The target is a type II toxin-antitoxin system RelE/ParE family toxin from Devosia sp.

Target sequence: MRLKLSPAAKEDIYKTHEFGALAFGTRQADLYVDHLMDTLARVEQFPEAARERDEVAPPIRLWPYASHSICYRIEGDIVWVVRILHHSMDWRTEV

Starting nanobody, numbered sequentially along the chain: DVQLVESGGGLVQPGGSLRLSCAASESISSFDFMAWYRQGPGEQRELVAVIFDDGITYYADSVKGRFTISRDNAKNMVYLLMSNLRPEDTAVYYCNRDSDGPWGQGTQVTVSS

The predicted pose of the binder on its target:
């Protein structure tokens, strides 16, 4: 399996750090992103650990990470990370 | 398993520059991102910089503006250009894509007057 991030998911990482730096300081924001990258590596290794959600088409998987969900799909040998969304957002409209 | 060999570390004075290299045993073009980490004396390993396959980069705030990550997929290499080095940059530097490992031996960077 190969993990691929959409351009939107990459922007989500950048915006997550930016918000975290303003809210909690740069050191905490750096740590949050550090652990987010580790979590992405785990999703690449075990992509079927999160169940498919049928509320959208095509179905999506949500891997929880702290205050965010990693939203992804498995397409052949590719793990497509579509978005990385804060829990306050409606993921059904964002994927 | 992927083997990663870091090199280019050394002893430099504050304000100096170093270029670290990471050679991977497998093609890095199949990986969406590669990263540099560092671990200072008595500290936890921390993320320093990330580079994605489309060239988008991300930096920890402590190194932003001083460090530049790059990758050369044809040569299967990742680089970290470090400039304006400070004593707090003293650490063993590692490249990786998975914080659970496997880790290489790392390359020591020591910034001391």
């Amino acid at each position: 399996m190969r993990l691929k991030l959409s351009p939107a998911a990459k922007e989500d990482i950048y915006k997550t750090h930016e918000f975290g730096a303003l809210a909690f300081g740069t050191r905490q924001a750096d740590l949050y992103v550090d652990h987010l990258m580790d979590t992405l590596a785990r999703v690449e290794q075990f992509p079927e650990a999160a169940r498919e959600r049928d509320e959208v088409a095509p179905p999506i998987r949500l891997w929880p990470y702290a205050s965010h969900s990693i939203c992804y799909r498995i397409e052949g040998d590719i793990v497509w990370v579509v978005r990385i969304l804060h829990h306050s957002m409606d993921w059904r409209t964002e994927v | 398993d992927v083997q990663l060999v870091e090199s280019g570390g050394g002893l430099v004075q504050p304000g100096g520059s170093l270029r670290l290299s990471c050679a991977a045993s497998e093609s890095i073009s199949s990986f969406d991102f590669m990263a540099w980490y560092r671990q200072g004396p008595g500290e936890q390993r921390e993320l320093v910089a990330v580079i994605f396959d489309d060239g988008i980069t991300y930096y920890a705030d402590s190194v932003k503006g001083r460090f530049t990550i790059s990758r050369d997929n044809a040569k299967n290499m990742v680089y970290l250009l470090m400039s304006n080095l400070r004593p707090e940059d003293t650490a063993v530097y590692y490249c990786n894509r998975d914080s659970d490992g496997p880790w290489g031996q790392g390359t020591q960077v020591t910034v001391s007057s």

Every structure and binding effect described here is a computer prediction, not a measurement.

Trial 1 makes the substitution D98P in the binder's CDR3, where the aspartate rests against target A41. The modelled interaction gets stronger, and the variant becomes the running best. P98 lies against target M37 instead, while the hydrogen bonds from binder Y58 to target H17 and from binder S99 to target D38 disappear. Proline may help by stiffening the loop and removing a negative charge near an acidic stretch of helix.

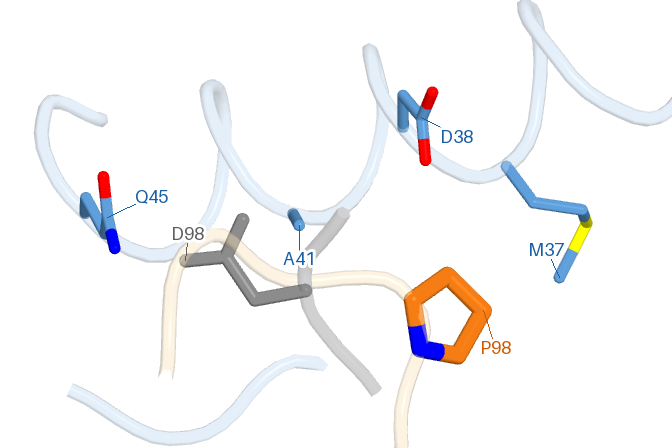
D98P beside target M37, D38, A41 and Q45, with the old side chain gray, the new one orange and target residues blue. Only one of the repeated predictions is pictured each time, with dashes for its possible hydrogen bonds; the description keeps to bonds found in a majority of the models.

Trial 2 combines S30K and D32L in CDR1. S30 touches target R2, while D32 lies against target K4 and hydrogen-bonds to the backbone of target L5. The pair is predicted to bind far worse and is dropped. The variant cannot be placed reliably on the target. Leucine cannot make the aspartate's hydrogen bond, which is a plausible cause, but this trial alone does not separate the substitutions.

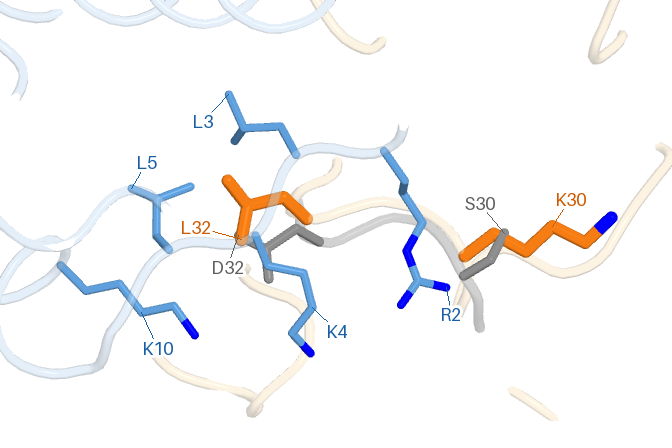
S30K and D32L laid onto the earlier design's pose, with target R2, L3, K4, L5 and K10.

Trial 3 pairs Y58N in CDR2 with P98K in CDR3. The tyrosine contacts target H17 and V33 and hydrogen-bonds to target D30, and the proline contacts target M37. The modelled interaction gets weaker, so neither is kept. N58 only grazes target I13, Y14 and H17, and K98 hardly reaches target D38, A41 and Q45. Looser packing at either position could account for the loss.

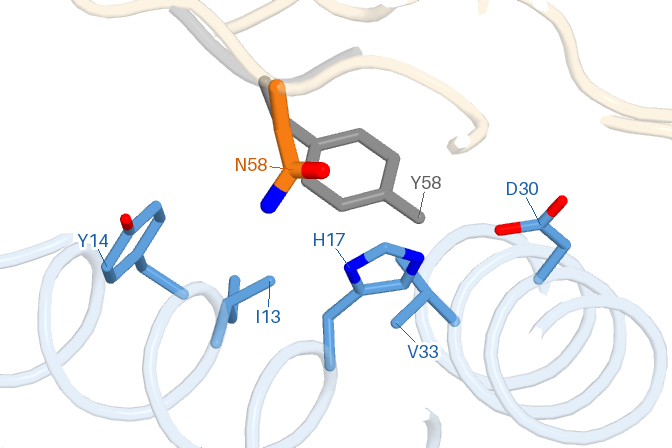
Y58N with target I13, Y14, H17, D30 and V33.

Trial 4 makes D32L alone, replacing the aspartate that meets target K4 and the backbone of target L5. Predicted binding is far worse, and D32 stays. No dependable binding geometry emerges, so this substitution is enough to produce a loss like that in trial 2. A hydrophobic side chain probably suits this polar, lysine-bearing patch poorly.

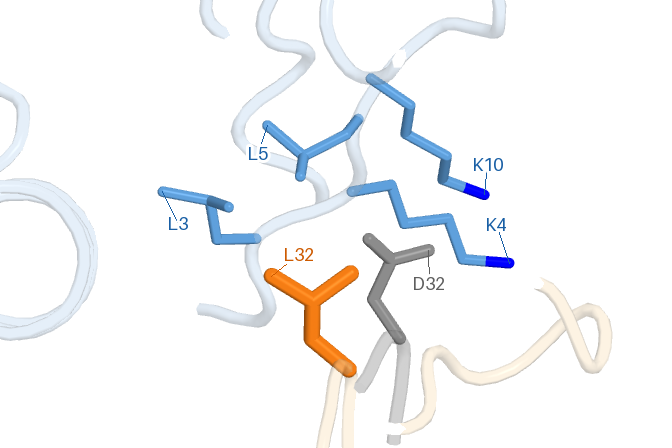
D32L with target L3, K4, L5 and K10.

Trial 5 introduces F52Q in CDR2 and R97H in CDR3. F52 sits against target L5, K10 and M37, and R97 forms a salt bridge with target E44. The modelled interaction becomes much weaker, leaving the running best unchanged. The new contacts are too uncertain to describe. Glutamine gives up a broad nonpolar face and histidine is mostly uncharged, so lost packing, lost charge pairing or both may be responsible.

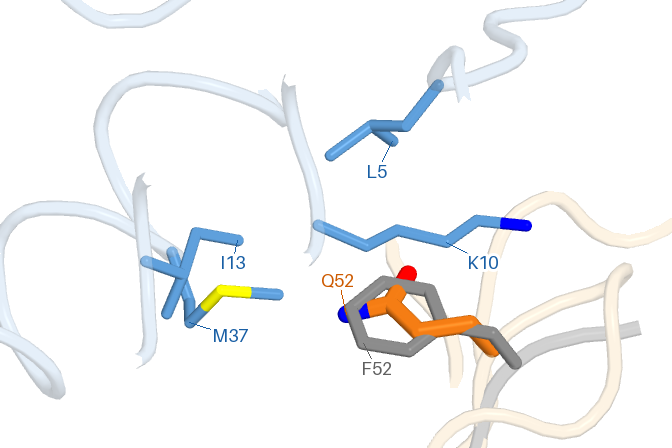
F52Q laid onto the earlier design's pose, with target L5, K10, I13 and M37.

Trial 6 tests Y58Q, removing the tyrosine that lies on target H17 and V33 and bonds to target D30. This variant is predicted to bind worse and is set aside. Q58 merely brushes target I13, Y14, H17 and V33, and a new salt bridge from binder D100 to target R42 does not compensate. Together with trial 3, this suggests that the surface favors a large ring over a polar amide.

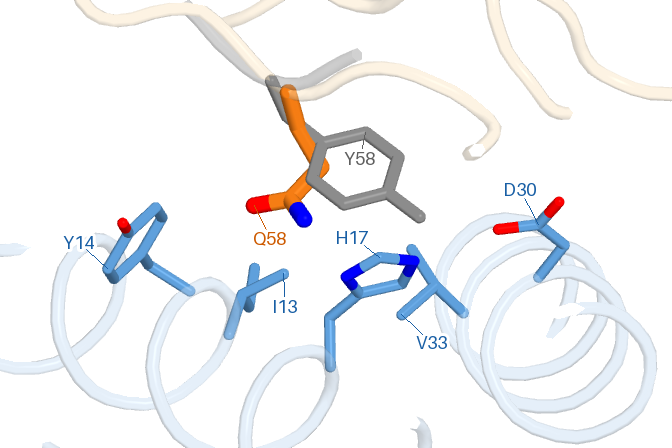
Y58Q with target I13, Y14, H17, D30 and V33.

In trial 7, F33Y adds a hydroxyl to the CDR1 ring that rests on target M37. The modelled interaction strengthens, and Y33 joins P98 in the running best. The ring still rests on M37, while binder F52 loses its contact with that methionine and binder Y58 loses its hydrogen bond to target D30. These contacts do not explain the gain.

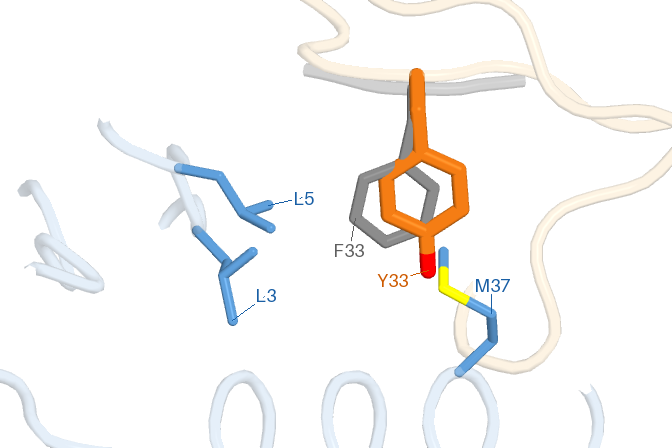
F33Y with target L3, L5 and M37.

Trial 8 makes D54G in CDR2, where the aspartate both touches target K10 and forms a salt bridge with it. The design is predicted to bind far worse and is discarded. Its position on the target is unresolved. Glycine removes a charge partner for the lysine and may also make the loop too flexible.

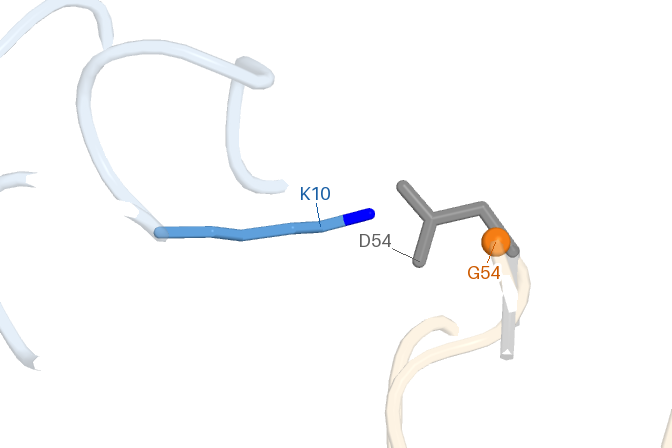
D54G with target K10.

Trial 9 tries D32N, at an aspartate that now lies against target L3 and K4. A much weaker modelled interaction follows, and the aspartate is retained. N32 touches target L3 and hydrogen-bonds to its backbone, and binder T57 gains a backbone hydrogen bond to target Y14. Since asparagine is nearly the same size as aspartate, the loss despite these new bonds suggests that negative charge matters here, near target K4 and K10.

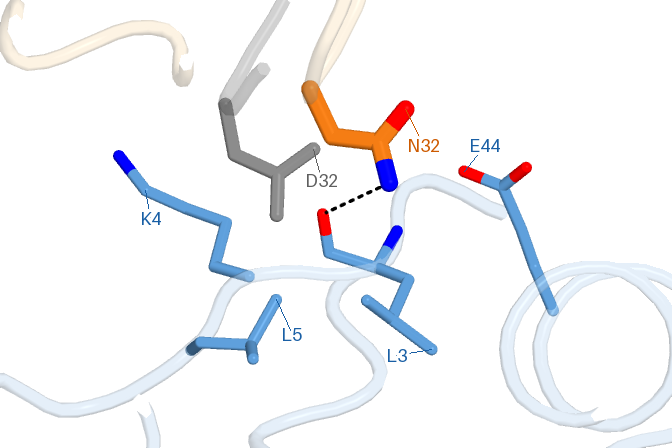
D32N with target L3, K4, L5 and E44.

Trial 10 makes R97Y in CDR3. The arginine pairs with target E44 but also sits close to the positive charge of target R2. Predicted binding is about the same, and the running best keeps R97. Y97 makes only glancing contact with R2, and binder D54 no longer packs against target K10. Losing the salt bridge and relieving the repulsion may roughly cancel.

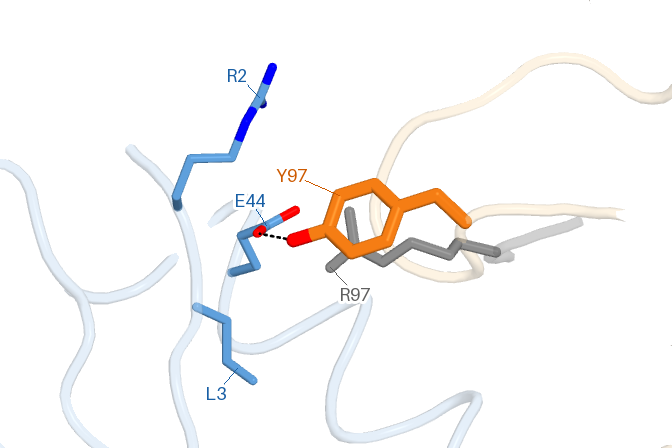
R97Y with target R2, L3 and E44.

Trial 11 combines D32L with P98G. D32 contacts target L3 and K4, while P98 now only skims target M37, D38 and A41. The modelled interaction gets far weaker, and both are rejected. There is no trustworthy pose to inspect. D32L did similar damage alone in trial 4, so it is the likely cause, and the effect of the glycine remains unknown.

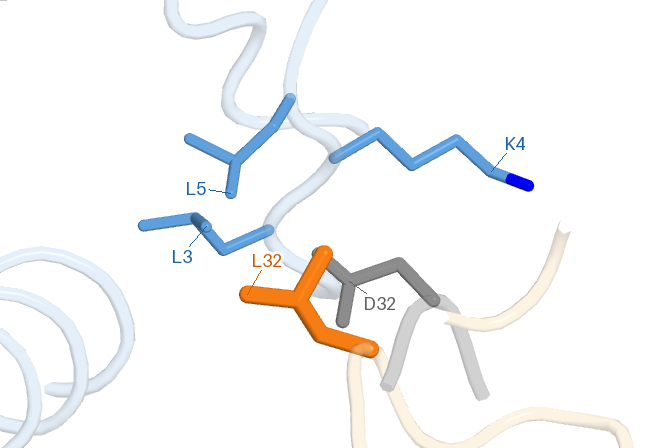
D32L with target L3, K4 and L5.

Trial 12 brings together D54S and S99D. D54 forms its salt bridge with target K10, and S99 in CDR3 touches target A41 and hydrogen-bonds to target E44. The variant is predicted to bind much worse and goes no further. With its placement uncertain, chemistry offers two possible reasons: S54 cannot balance the lysine's charge, and D99 would put an acid beside the target's glutamate.

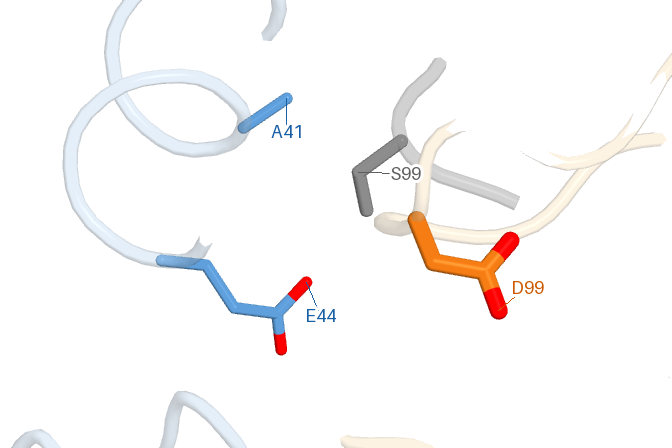
S99D laid onto the earlier design's pose, with target A41 and E44.

Trial 13 changes neighbors in CDR2 with F52G and D53H. F52 lies against target L5 and K10, and D53 forms salt bridges with target K4 and K10. The modelled interaction weakens sharply, so the running best stands. The binder finds no well-defined position. The pair probably strips both packing and charge complementarity from around target K10, though the share of each cannot be told.

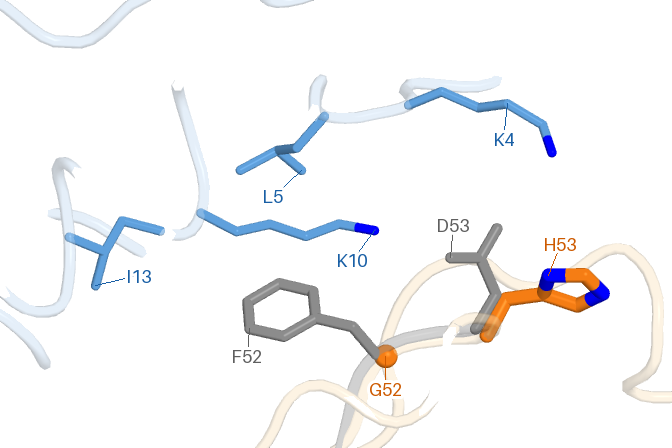
F52G and D53H laid onto the earlier design's pose, with target K4, L5, K10 and I13.

Trial 14 couples D32N with the reversion Y33F. D32 touches target L3 and K4, and Y33 touches target M37. Predicted binding is much worse, and neither is adopted. N32 makes only faint contact with target L3, K4 and L5, while F33 sits against target L3, L5 and M37. Binder framework residue L47 loses its backbone hydrogen bond to target D34. Trials 7 and 9 suggest that both substitutions contribute.

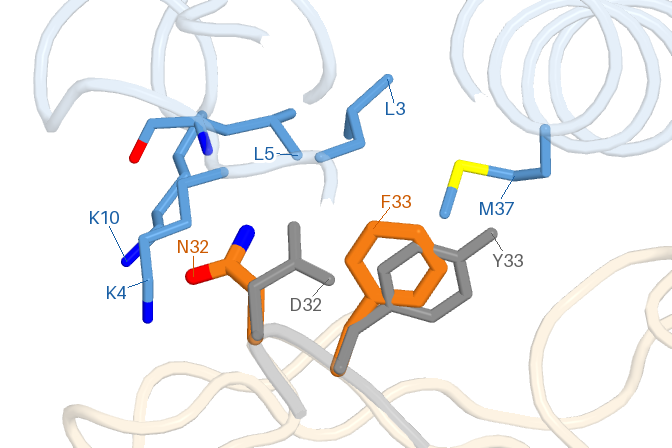
D32N and Y33F with target L3, K4, L5, K10 and M37.

Trial 15 makes D32N and Y58L, replacing the aspartate on target L3 and K4 and the tyrosine on target H17 and V33. The result is a far weaker modelled interaction, and the pair is dropped. No reliable contacts can be read from the structure. D32N alone is costly enough to explain this, so the trial says little about leucine at position 58.

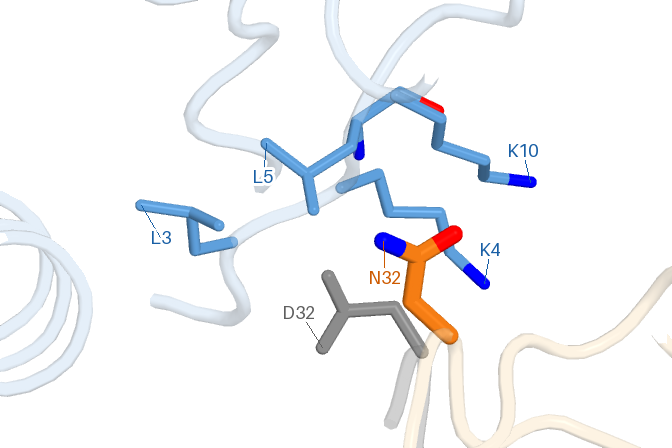
D32N with target L3, K4, L5 and K10.

Trial 16 tests D54V, at the aspartate that lies against target K10 and pairs with its charge. The variant is predicted to bind far worse, and D54 remains. The complex has no settled geometry. Glycine and valine differ greatly in bulk and flexibility yet fare alike, as does the variant carrying serine, which points to the missing negative charge as the common cause.

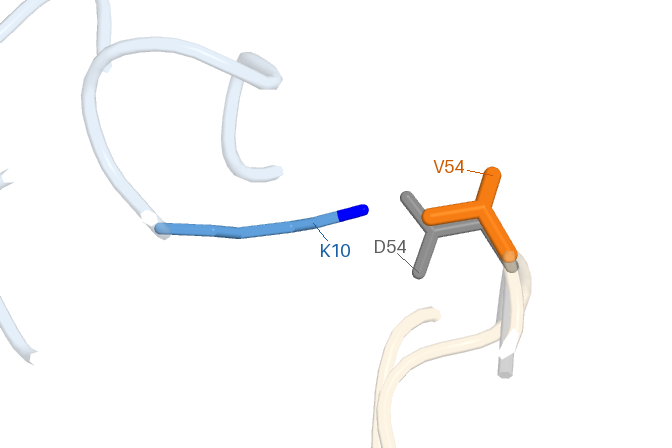
D54V with target K10.

Trial 17 pairs S30K in CDR1 with D100Y in CDR3. S30 only grazes target R2, and D100 sits near the like charge of target E44. The modelled interaction gets stronger, and both substitutions enter the running best. K30 makes a backbone hydrogen bond to R2, while Y100 has no consistent contact with the target. In CDR2, T57 gains a backbone hydrogen bond to target Y14, and Y58 extends its packing to target I13 and Y14. Relief of repulsion, the new bonds and closer seating of CDR2 may all help, but neither substitution can be credited alone.

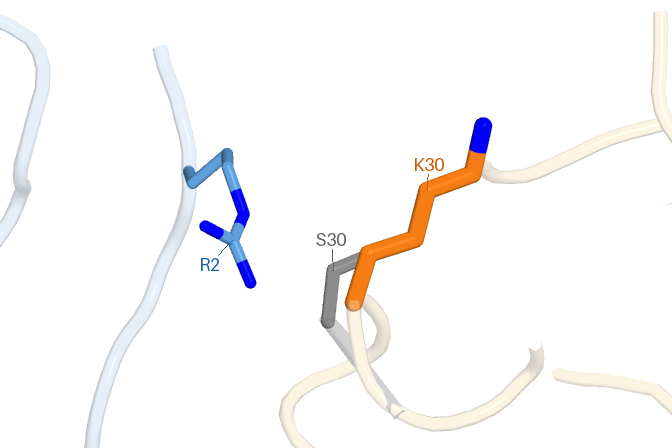
S30K with target R2.

Trial 18 combines D53G and S99I. D53 forms salt bridges with target K4 and K10, and S99 now rests against target Q45. This design is predicted to bind far worse and is not kept. G53 makes no lasting contact, whereas I99 lies against target A41 and E44. Binder Y33 gains contact with target L5, and binder P98 with target M37. However, binder D32 loses target L3, and framework residues A60 and S62 lose their hold on target D30. The missing salt bridges probably outweigh the added packing, although the isoleucine may also shift the binder.

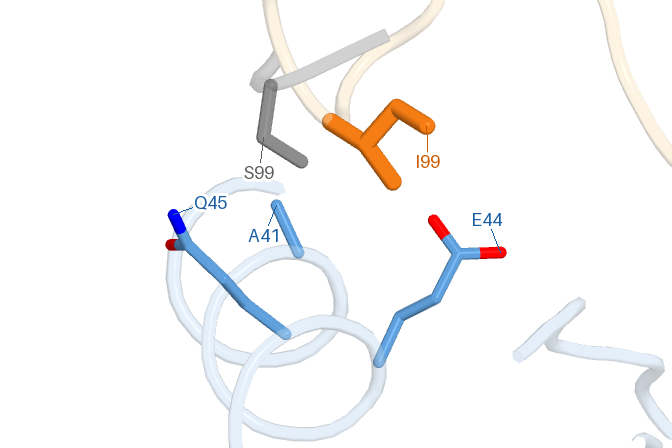
S99I with target A41, E44 and Q45.

The best design overall comes from trial 17 and carries S30K, F33Y, D98P and D100Y. It is predicted to bind far better than the starting nanobody, and its interface is modelled with confidence.

Its sequence: DVQLVESGGGLVQPGGSLRLSCAASESISKFDYMAWYRQGPGEQRELVAVIFDDGITYYADSVKGRFTISRDNAKNMVYLLMSNLRPEDTAVYYCNRPSYGPWGQGTQVTVSS

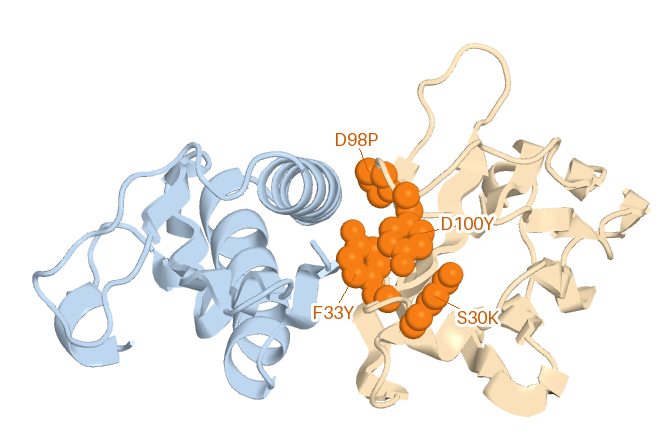
The whole final complex, with the target pale blue, the binder pale orange and the side chains that differ from the start as orange spheres.

The predictions favor, above all, a binder that presents negative charge to target K4 and K10. Aspartate is preferred at binder positions 32 and 54, where every replacement tried greatly weakens the modelled interaction, even asparagine at 32. D53, which pairs with both lysines, and F52, whose ring covers target L5, K10 and I13, appear to belong to the same core, though the evidence for them comes only from paired substitutions.

Beside this core, the predictions favor tyrosine at binder position 33, on target M37, and at position 58, across target I13, Y14, H17 and V33. The binder's framework also takes part, with L47 on target D34 and A60, D61 and S62 around target D30, but its side-chain preferences are untested.

CDR3 faces a helix bearing target D38 and E44 and seems to do better without acids. Proline is favored over aspartate at 98, and Y100 is favored in combination with K30 in CDR1, while position 97 accepts arginine or tyrosine. The changes to avoid, on these predictions, are neutralizing the aspartates that face the target's lysines, trading the rings at 52 and 58 for small or amide side chains, and probably adding negative charge to CDR3.